Side-chain requirements of a minibinder against Peptidase P60

A site that mixes aromatic rings with charged and polar groups poses a chemical problem: a binder must cover the rings without stranding the polar groups away from water. Peptidase P60 from Alphaproteobacteria presented such a surface, with tryptophan, tyrosine and histidine lying among lysines, a glutamate and a glutamine. A 72-residue helical minibinder was varied against it, and each variant was compared with the parent, the best design up to that point. All complexes were modelled, and every outcome was a prediction drawn from them rather than a measurement.

The target sequence, possibly a single domain of the protein, was: MTPIDQADRIISLARDWIGTPYHHQASLKGVGCDCLGLVRGVWRGLYGCEAEAVPAYSPDWGDASDAEQLLAAGRRHLIEIPIGDMGPGDVFALRWKGAQSAKHLGIVTSQTATGARFIHAYEKKGVIEVTLSKQWRAMIAAAFRFPDAKQG

The starting binder was: GEYEKEVDKRYKELKKGIEELLKKGNFEGAEKIKKEMNEIAEKYDKYGPDAISESDMFSLMDLYDQLEEAMQ

Folding the sequences together gives this model.
Amino acid sequence: MTPIDQADRIISLARDWIGTPYHHQASLKGVGCDCLGLVRGVWRGLYGCEAEAVPAYSPDWGDASDAEQLLAAGRRHLIEIPIGDMGPGDVFALRWKGAQSAKHLGIVTSQTATGARFIHAYEKKGVIEVTLSKQWRAMIAAAFRFPDAKQG
Amino acid sequence: GEYEKEVDKRYKELKKGIEELLKKGNFEGAEKIKKEMNEIAEKYDKYGPDAISESDMFSLMDLYDQLEEAMQ
Repeated sequence: MTPIDQADRIISLARDWIGTPYHHQASLKGVGCDCLGLVRGVWRGLYGCEAEAVPAYSPDWGDASDAEQLLAAGRRHLIEIPIGDMGPGDVFALRWKGAQSAKHLGIVTSQTATGARFIHAYEKKGVIEVTLSKQWRAMIAAAFRFPDAKQG
Repeated sequence: GEYEKEVDKRYKELKKGIEELLKKGNFEGAEKIKKEMNEIAEKYDKYGPDAISESDMFSLMDLYDQLEEAMQ
């Protein structure tokens, strides 16, 4: 699968989740997910398996941990890339200014003359696609790429 | 801490932006944003930035993007 074909597949998979309500630690399309659950759902659609057993984490994971658990999981399962190389199909992690750890994820879906867009899940609106504006870009702490689906 | 300062900054920037829309005569745009931030504004005014959840912050960010679009 070419990189462009895989990016398109990732975006198609992610868009199937739009409208999924927010539910902490869930990953069930149309029923409930959190930001990690969305990325896990795309992973399952792409590779046909889970990346790892879902670790126990609290509702405030990231705030209660010094280990940057979200970034560590990204480094274990995805390919970390420079933030400047991020494009459609890539995952990014957000860290609020002054926060101890990153605690939110998004998936880039498009880049056009009018700007970029991304999909994420958050408590108030579930899974939605919105503009990746300058203020969102300013909080990106890391970027990752899904490995090629036919890796041996 | 730094999170609460970030909340305070973003809330105040949004309020200032609403005033700028009014100065430009975009009353409908200003009213739409004010209506959508109403619950957040009530929490902030009553309890301060400590009451603003991460979900509320994402809502403020979304509203600021709408504000920026309306200002063009």

Helix 3 of the binder supplied most of the initial contacts. Its Glu54, Met57, Phe58 and Met61 gathered around target Trp96, while its Asp62 paired with target Lys125 and its Asp65 hydrogen-bonded to target Ser133, Gln135 and Trp136.

The variant p.Tyr3Asn + p.Phe58Tyr scored level with the parent and was not kept. In helix 1, Asn3 still touched target Trp96. Tyr58 retained the phenylalanine's contacts with target Trp96, His104, Tyr122 and Trp136 and added a hydrogen bond to Trp96. The substitutions may have been individually neutral or may have offset each other.

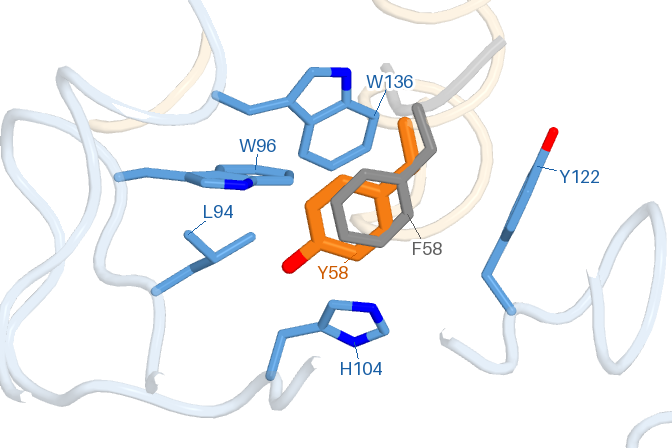
The p.Phe58Tyr substitution among target Leu94, Trp96, His104, Tyr122 and Trp136, with the old side chain gray, the new one orange and target residues blue. Throughout, dashed lines are the polar contacts of just the one model drawn; the text counts only contacts that most of the models share.

With p.Glu54Asp, the score was essentially unchanged, and the parent stayed. The shorter acid gave up its hydrogen bond and packing with target Trp96 but formed a salt bridge with target Lys103, apparently an even exchange.

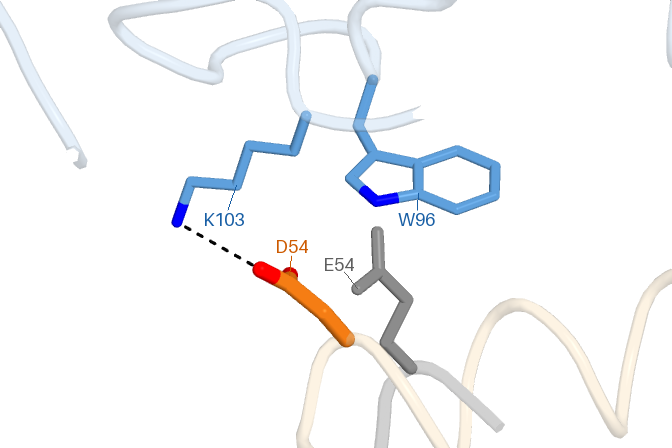
The p.Glu54Asp substitution beside target Trp96 and Lys103.

The pair p.Tyr3His + p.Ile40Phe scored far below the parent. Tyr3 had rested against target Trp96, whereas Ile40, in helix 2, had made no lasting target contact. The variant could not be placed reliably on the target, so a poorer ring contact could not be distinguished from crowding within the binder.

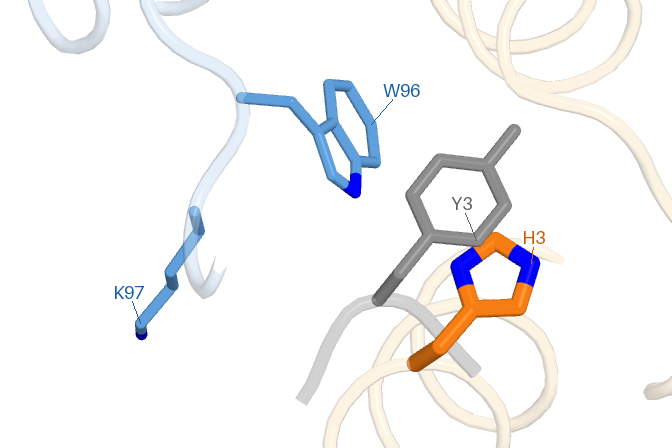
The p.Tyr3His substitution near target Trp96 and Lys97.

Introducing p.Ser55Asp left the score about where it was. Ser55 had only grazed target Tyr122, Glu123 and Lys124. Aspartate lay against the first two and hydrogen-bonded to the backbone of the last two, but its charge approached that of Glu123, which may have cancelled the gain. Serine was retained.

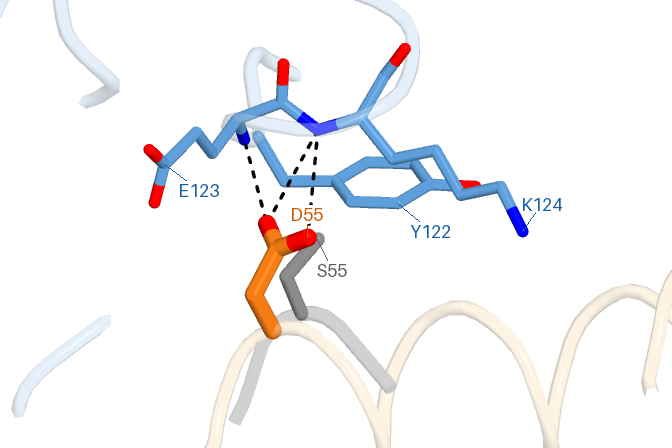
The p.Ser55Asp substitution alongside target Tyr122, Glu123 and Lys124.

The substitution p.Arg10Leu scored below the parent. Arg10 had reached from helix 1 to hydrogen-bond with target Gln135, which a leucine side chain cannot do. The variant's placement was uncertain, so the loss of that bond remained a plausible but unconfirmed cause.

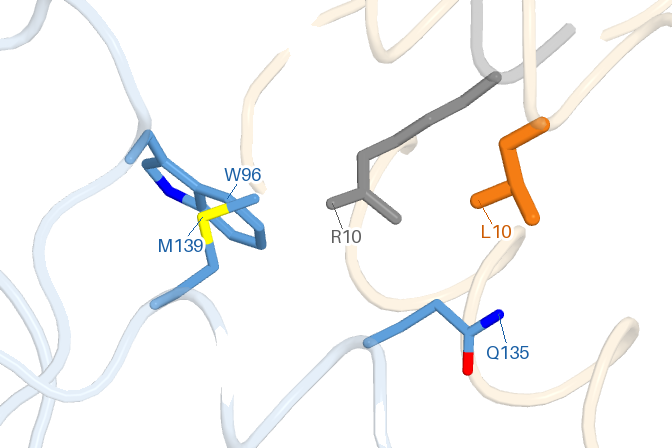
The p.Arg10Leu substitution near target Trp96, Gln135 and Met139.

The combination p.Tyr3Phe + p.Phe58Tyr scored above the parent and replaced it. Both rings kept their target partners, including Trp96. Binder Ser55 gained a hydrogen bond to the backbone of target Glu123, while binder Glu54 lost its bond to Trp96. Comparison with the earlier Tyr58 variant suggested that phenylalanine suited position 3 better than asparagine, perhaps by offering the tryptophan a broader nonpolar face, although neither substitution had been tested alone.

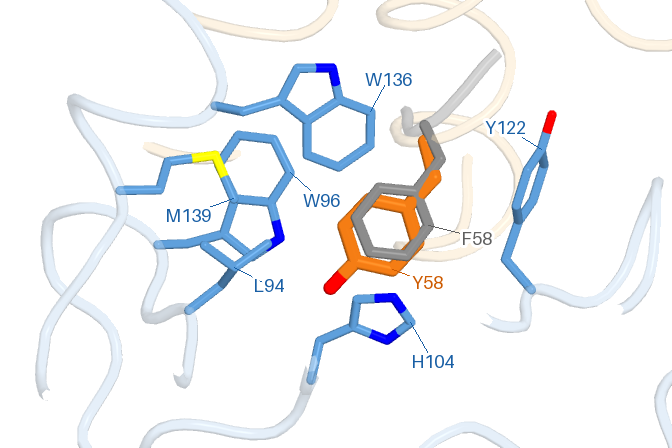
The p.Phe58Tyr substitution surrounded by target Trp96, His104, Tyr122 and Trp136.

For p.Asp45Asn, the score matched the parent's closely, and the change was dropped. Neither side chain at this helix 2 position engaged the target steadily. Elsewhere, binder Asp56 gained a salt bridge to target Lys124 while hydrogen bonds from binder Glu36 and Ser55 lapsed, with no evident net effect.

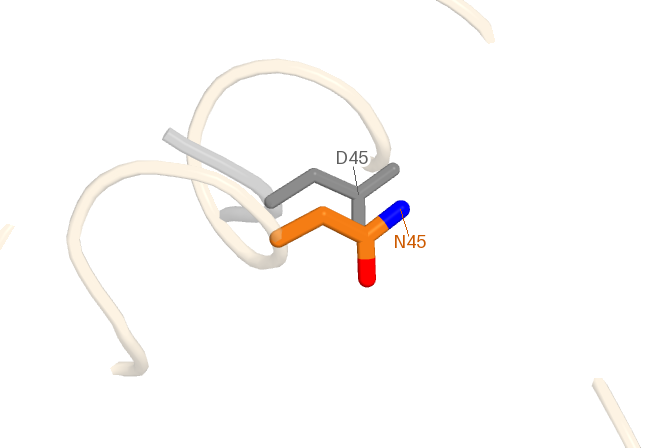
The p.Asp45Asn substitution, with no target residue close enough to be drawn.

A score below the parent's followed p.Glu54Tyr. Like the glutamate, the tyrosine touched target Trp96, and it also reached target Lys103. However, binder Tyr58 lost its contact with Trp96, suggesting that the added ring disturbed the existing aromatic arrangement.

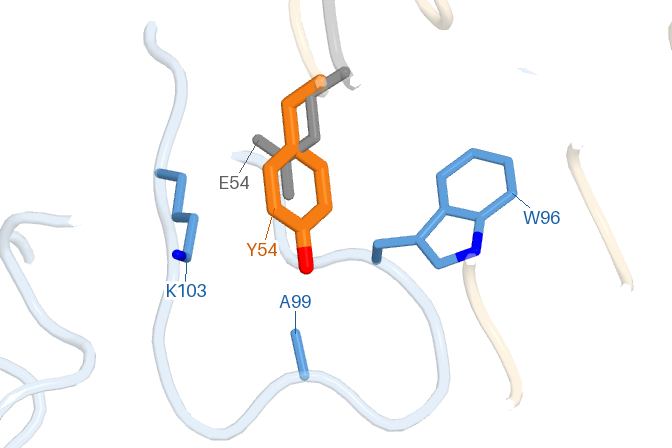
The p.Glu54Tyr substitution near target Trp96, Ala99 and Lys103.

The variant p.Glu36Ala scored below the parent. From helix 2, Glu36 had made a salt bridge with target Lys125 and a backbone hydrogen bond with target Lys124. Alanine kept neither, and a new bridge from binder Asp56 to Lys124 apparently did not compensate.

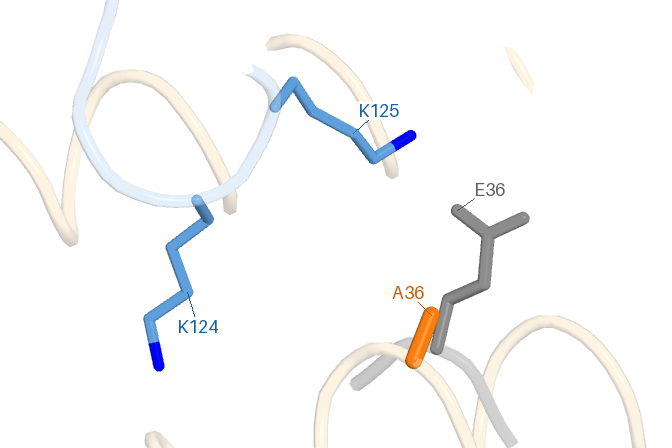
The p.Glu36Ala substitution opposite target Lys124 and Lys125.

With p.Ser59His, the design scored above the parent and was carried forward. Serine had scarcely reached target Tyr122 and Lys124, whereas the larger imidazole settled against Tyr122 and Lys125, probably filling spare space. Binder Glu39 gained a salt bridge to Lys124, although binder Glu36 lost its backbone bond to that lysine and binder Asp62 its bridge to Lys125.

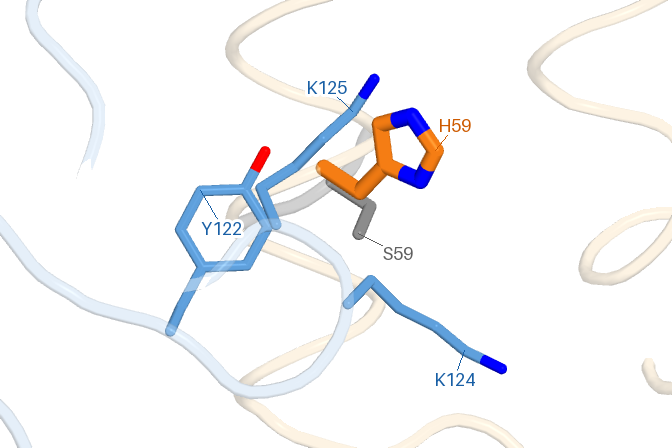
The p.Ser59His substitution beside target Tyr122, Lys124 and Lys125.

Together, p.Glu36Ile + p.Glu39Leu scored far below the parent. The two glutamates had paired with target Lys125 and Lys124, respectively, and their hydrocarbon replacements offered no countercharge. No dependable arrangement of the complex emerged. The result was consistent with a need for acids here, without showing how much each contributed.

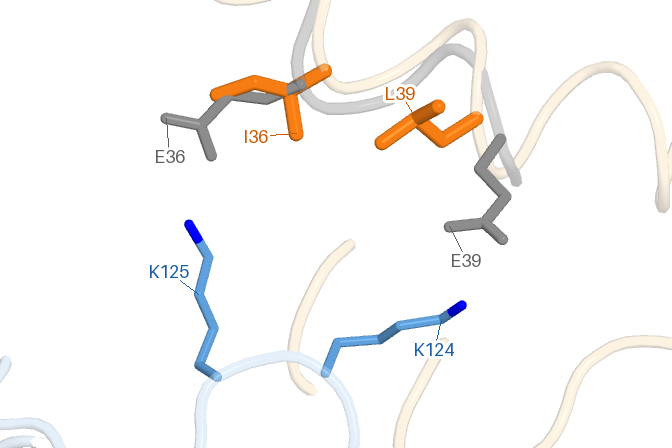
The p.Glu36Ile + p.Glu39Leu variant laid onto the parent's pose near target Lys124 and Lys125.

The substitution p.Asp65Ala scored far below the parent. The carboxylate had hydrogen-bonded to target Ser133, Gln135 and Trp136, whereas alanine merely touched target Thr131. Binder Arg10 and Met61 also lost hydrogen bonds to Gln135, and Met61 left target Met139. Despite new contacts from helix 1, the aspartate appeared necessary to organize this end of the interface.

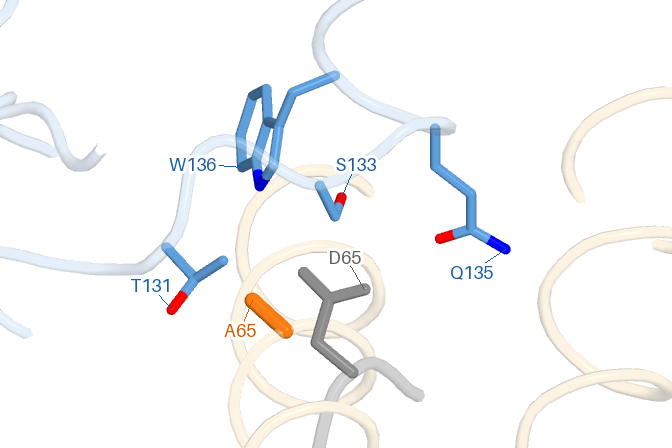
The p.Asp65Ala substitution among target Thr131, Ser133, Gln135 and Trp136.

Combining p.Ser55Trp + p.Tyr58Ser gave a score below the parent's. Trp55 exchanged the serine's hold on target Glu123 for contacts with target Pro59 and Trp61. Ser58 kept only target Tyr122, relinquishing Trp96, His104 and Trp136. Emptying the aromatic pocket was a likely cost, but the two effects were not separated.

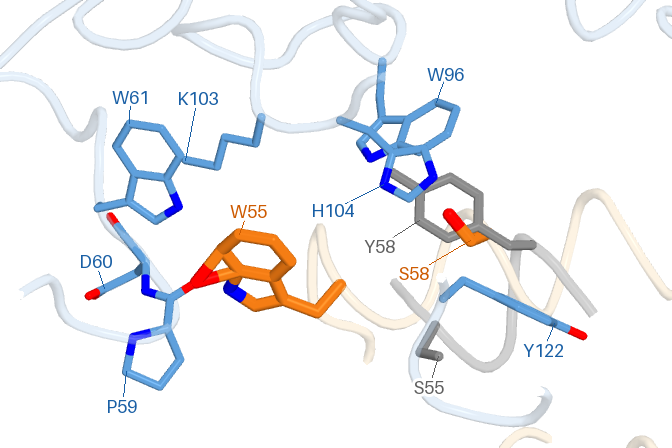
The p.Ser55Trp + p.Tyr58Ser substitutions with target Pro59, Trp61, Trp96, His104 and Tyr122.

The variant p.Tyr64Lys scored above the parent and succeeded it. In this background, both tyrosine and lysine only brushed target Gln135, so local contacts did not explain the improvement. Binder Tyr58 gained a hydrogen bond to target Trp96, and lysine may also have better suited a helix position at the edge of the interface.

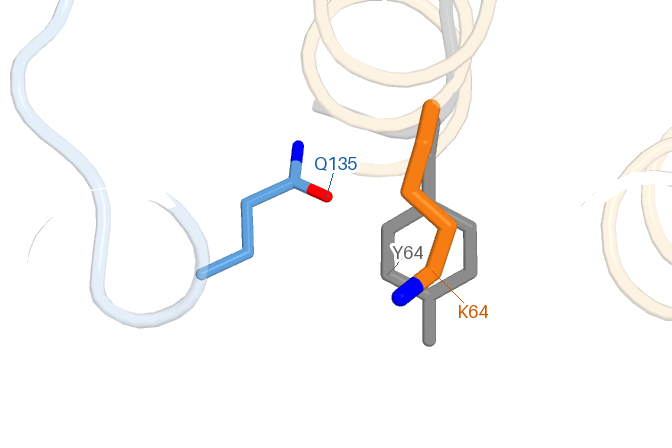
The p.Tyr64Lys substitution near target Gln135.

For p.Glu13Lys + p.Glu54Asp, the score fell below the parent's. Position 13, in helix 1, had no persistent target contact with either residue. Glu54 had by then formed a salt bridge with target Lys103; Asp54 lost it and hydrogen-bonded to target Trp96, while binder Tyr58 lost its own bond to Trp96. Because Asp54 had been neutral in an earlier parent, either the charge reversal or the altered background could have been responsible.

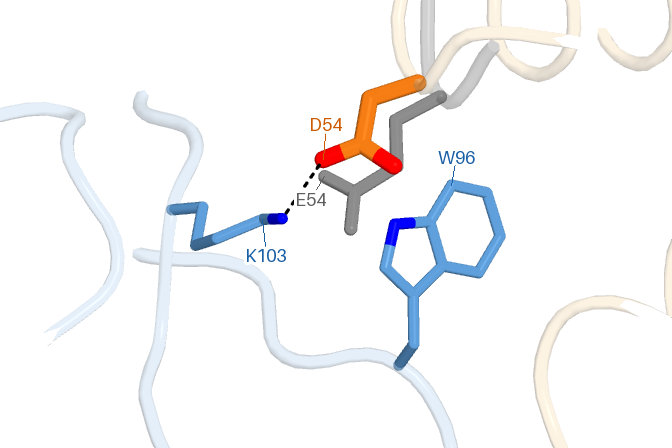
The p.Glu54Asp substitution with target Trp96 and Lys103.

Introducing p.Gly29Leu produced a score far below the parent's. Neither residue at this helix 2 position made a sustained target contact, leaving the size of the drop largely unexplained. Binder Lys32 came close to the like charge of target Lys125, possibly because the added bulk shifted the helix.

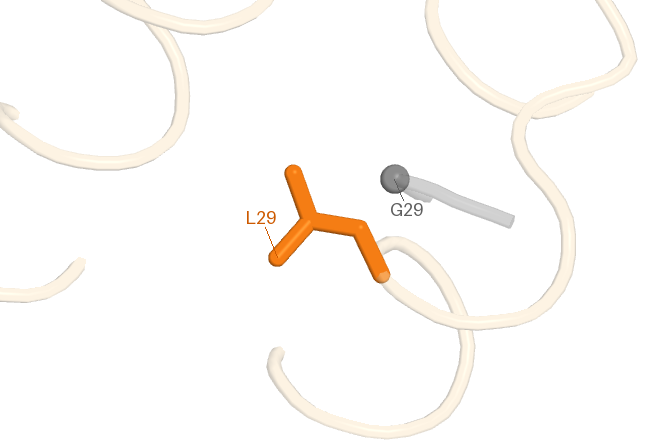
The p.Gly29Leu substitution, with no target residue within drawing distance.

The substitution p.Tyr58His scored far below the parent. Tyrosine had hydrogen-bonded to target Trp96 and nestled among Trp96, His104, Tyr122 and Trp136. The histidine variant had no trustworthy placement, but since phenylalanine had been accommodated, a smaller and more polar ring probably filled this pocket poorly.

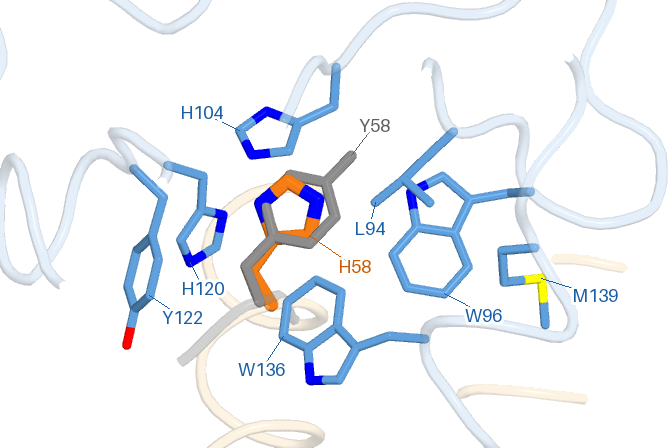
The p.Tyr58His substitution among target Trp96, His104, His120, Tyr122 and Trp136.

With p.Glu39Arg, the design scored below the parent. The salt bridge to target Lys124 gave way to two neighbouring positive charges, so attraction was presumably replaced by repulsion.

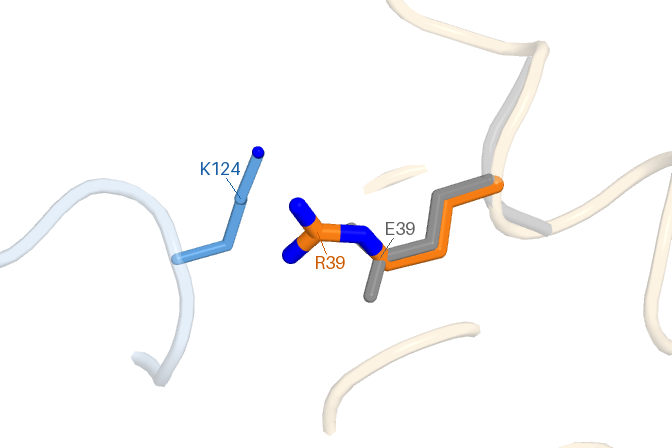
The p.Glu39Arg substitution facing target Lys124.

The variant p.Glu39Asp scored on a par with the parent and was not adopted. The shorter acid preserved the salt bridge to target Lys124, suggesting that charge mattered more than length here.

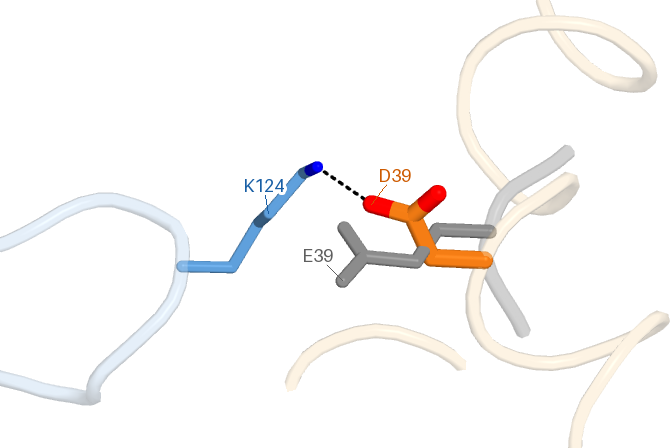
The p.Glu39Asp substitution next to target Lys124.

The best design overall carried p.Tyr3Phe + p.Phe58Tyr + p.Ser59His + p.Tyr64Lys. It scored far above the starting binder, and its interface was predicted with confidence.

Its sequence was: GEFEKEVDKRYKELKKGIEELLKKGNFEGAEKIKKEMNEIAEKYDKYGPDAISESDMYHLMDLKDQLEEAMQ

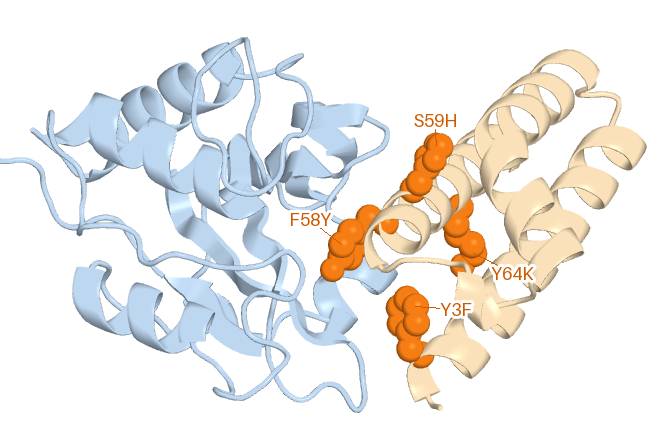
The whole final complex, with the target pale blue, the binder pale orange and side chains that differ from the start shown as orange spheres.

The predictions favored a nonpolar core flanked by matched polar groups. Binder position 58 called for a large aromatic ring, tyrosine in the best design, among target Trp96, His104, Tyr122 and Trp136. Binder Phe3, Met57 and Met61 also covered Trp96, although the methionines were never varied. On one flank, the models favored Asp65 for hydrogen bonding to target Ser133, Gln135 and Trp136, and Arg10 for reaching Gln135. On the other, they favored acids at binder positions 36 and 39 opposite target Lys125 and Lys124, with histidine at 59 against target Tyr122. An acid suited binder position 54, near target Lys103, and lysine was preferred to tyrosine at the peripheral position 64. The predictions argued against a small or more polar residue at 58, an extra ring at 54, bulk at 29, positive charge facing the target's lysines, and hydrocarbon side chains in place of the flanking polar contacts.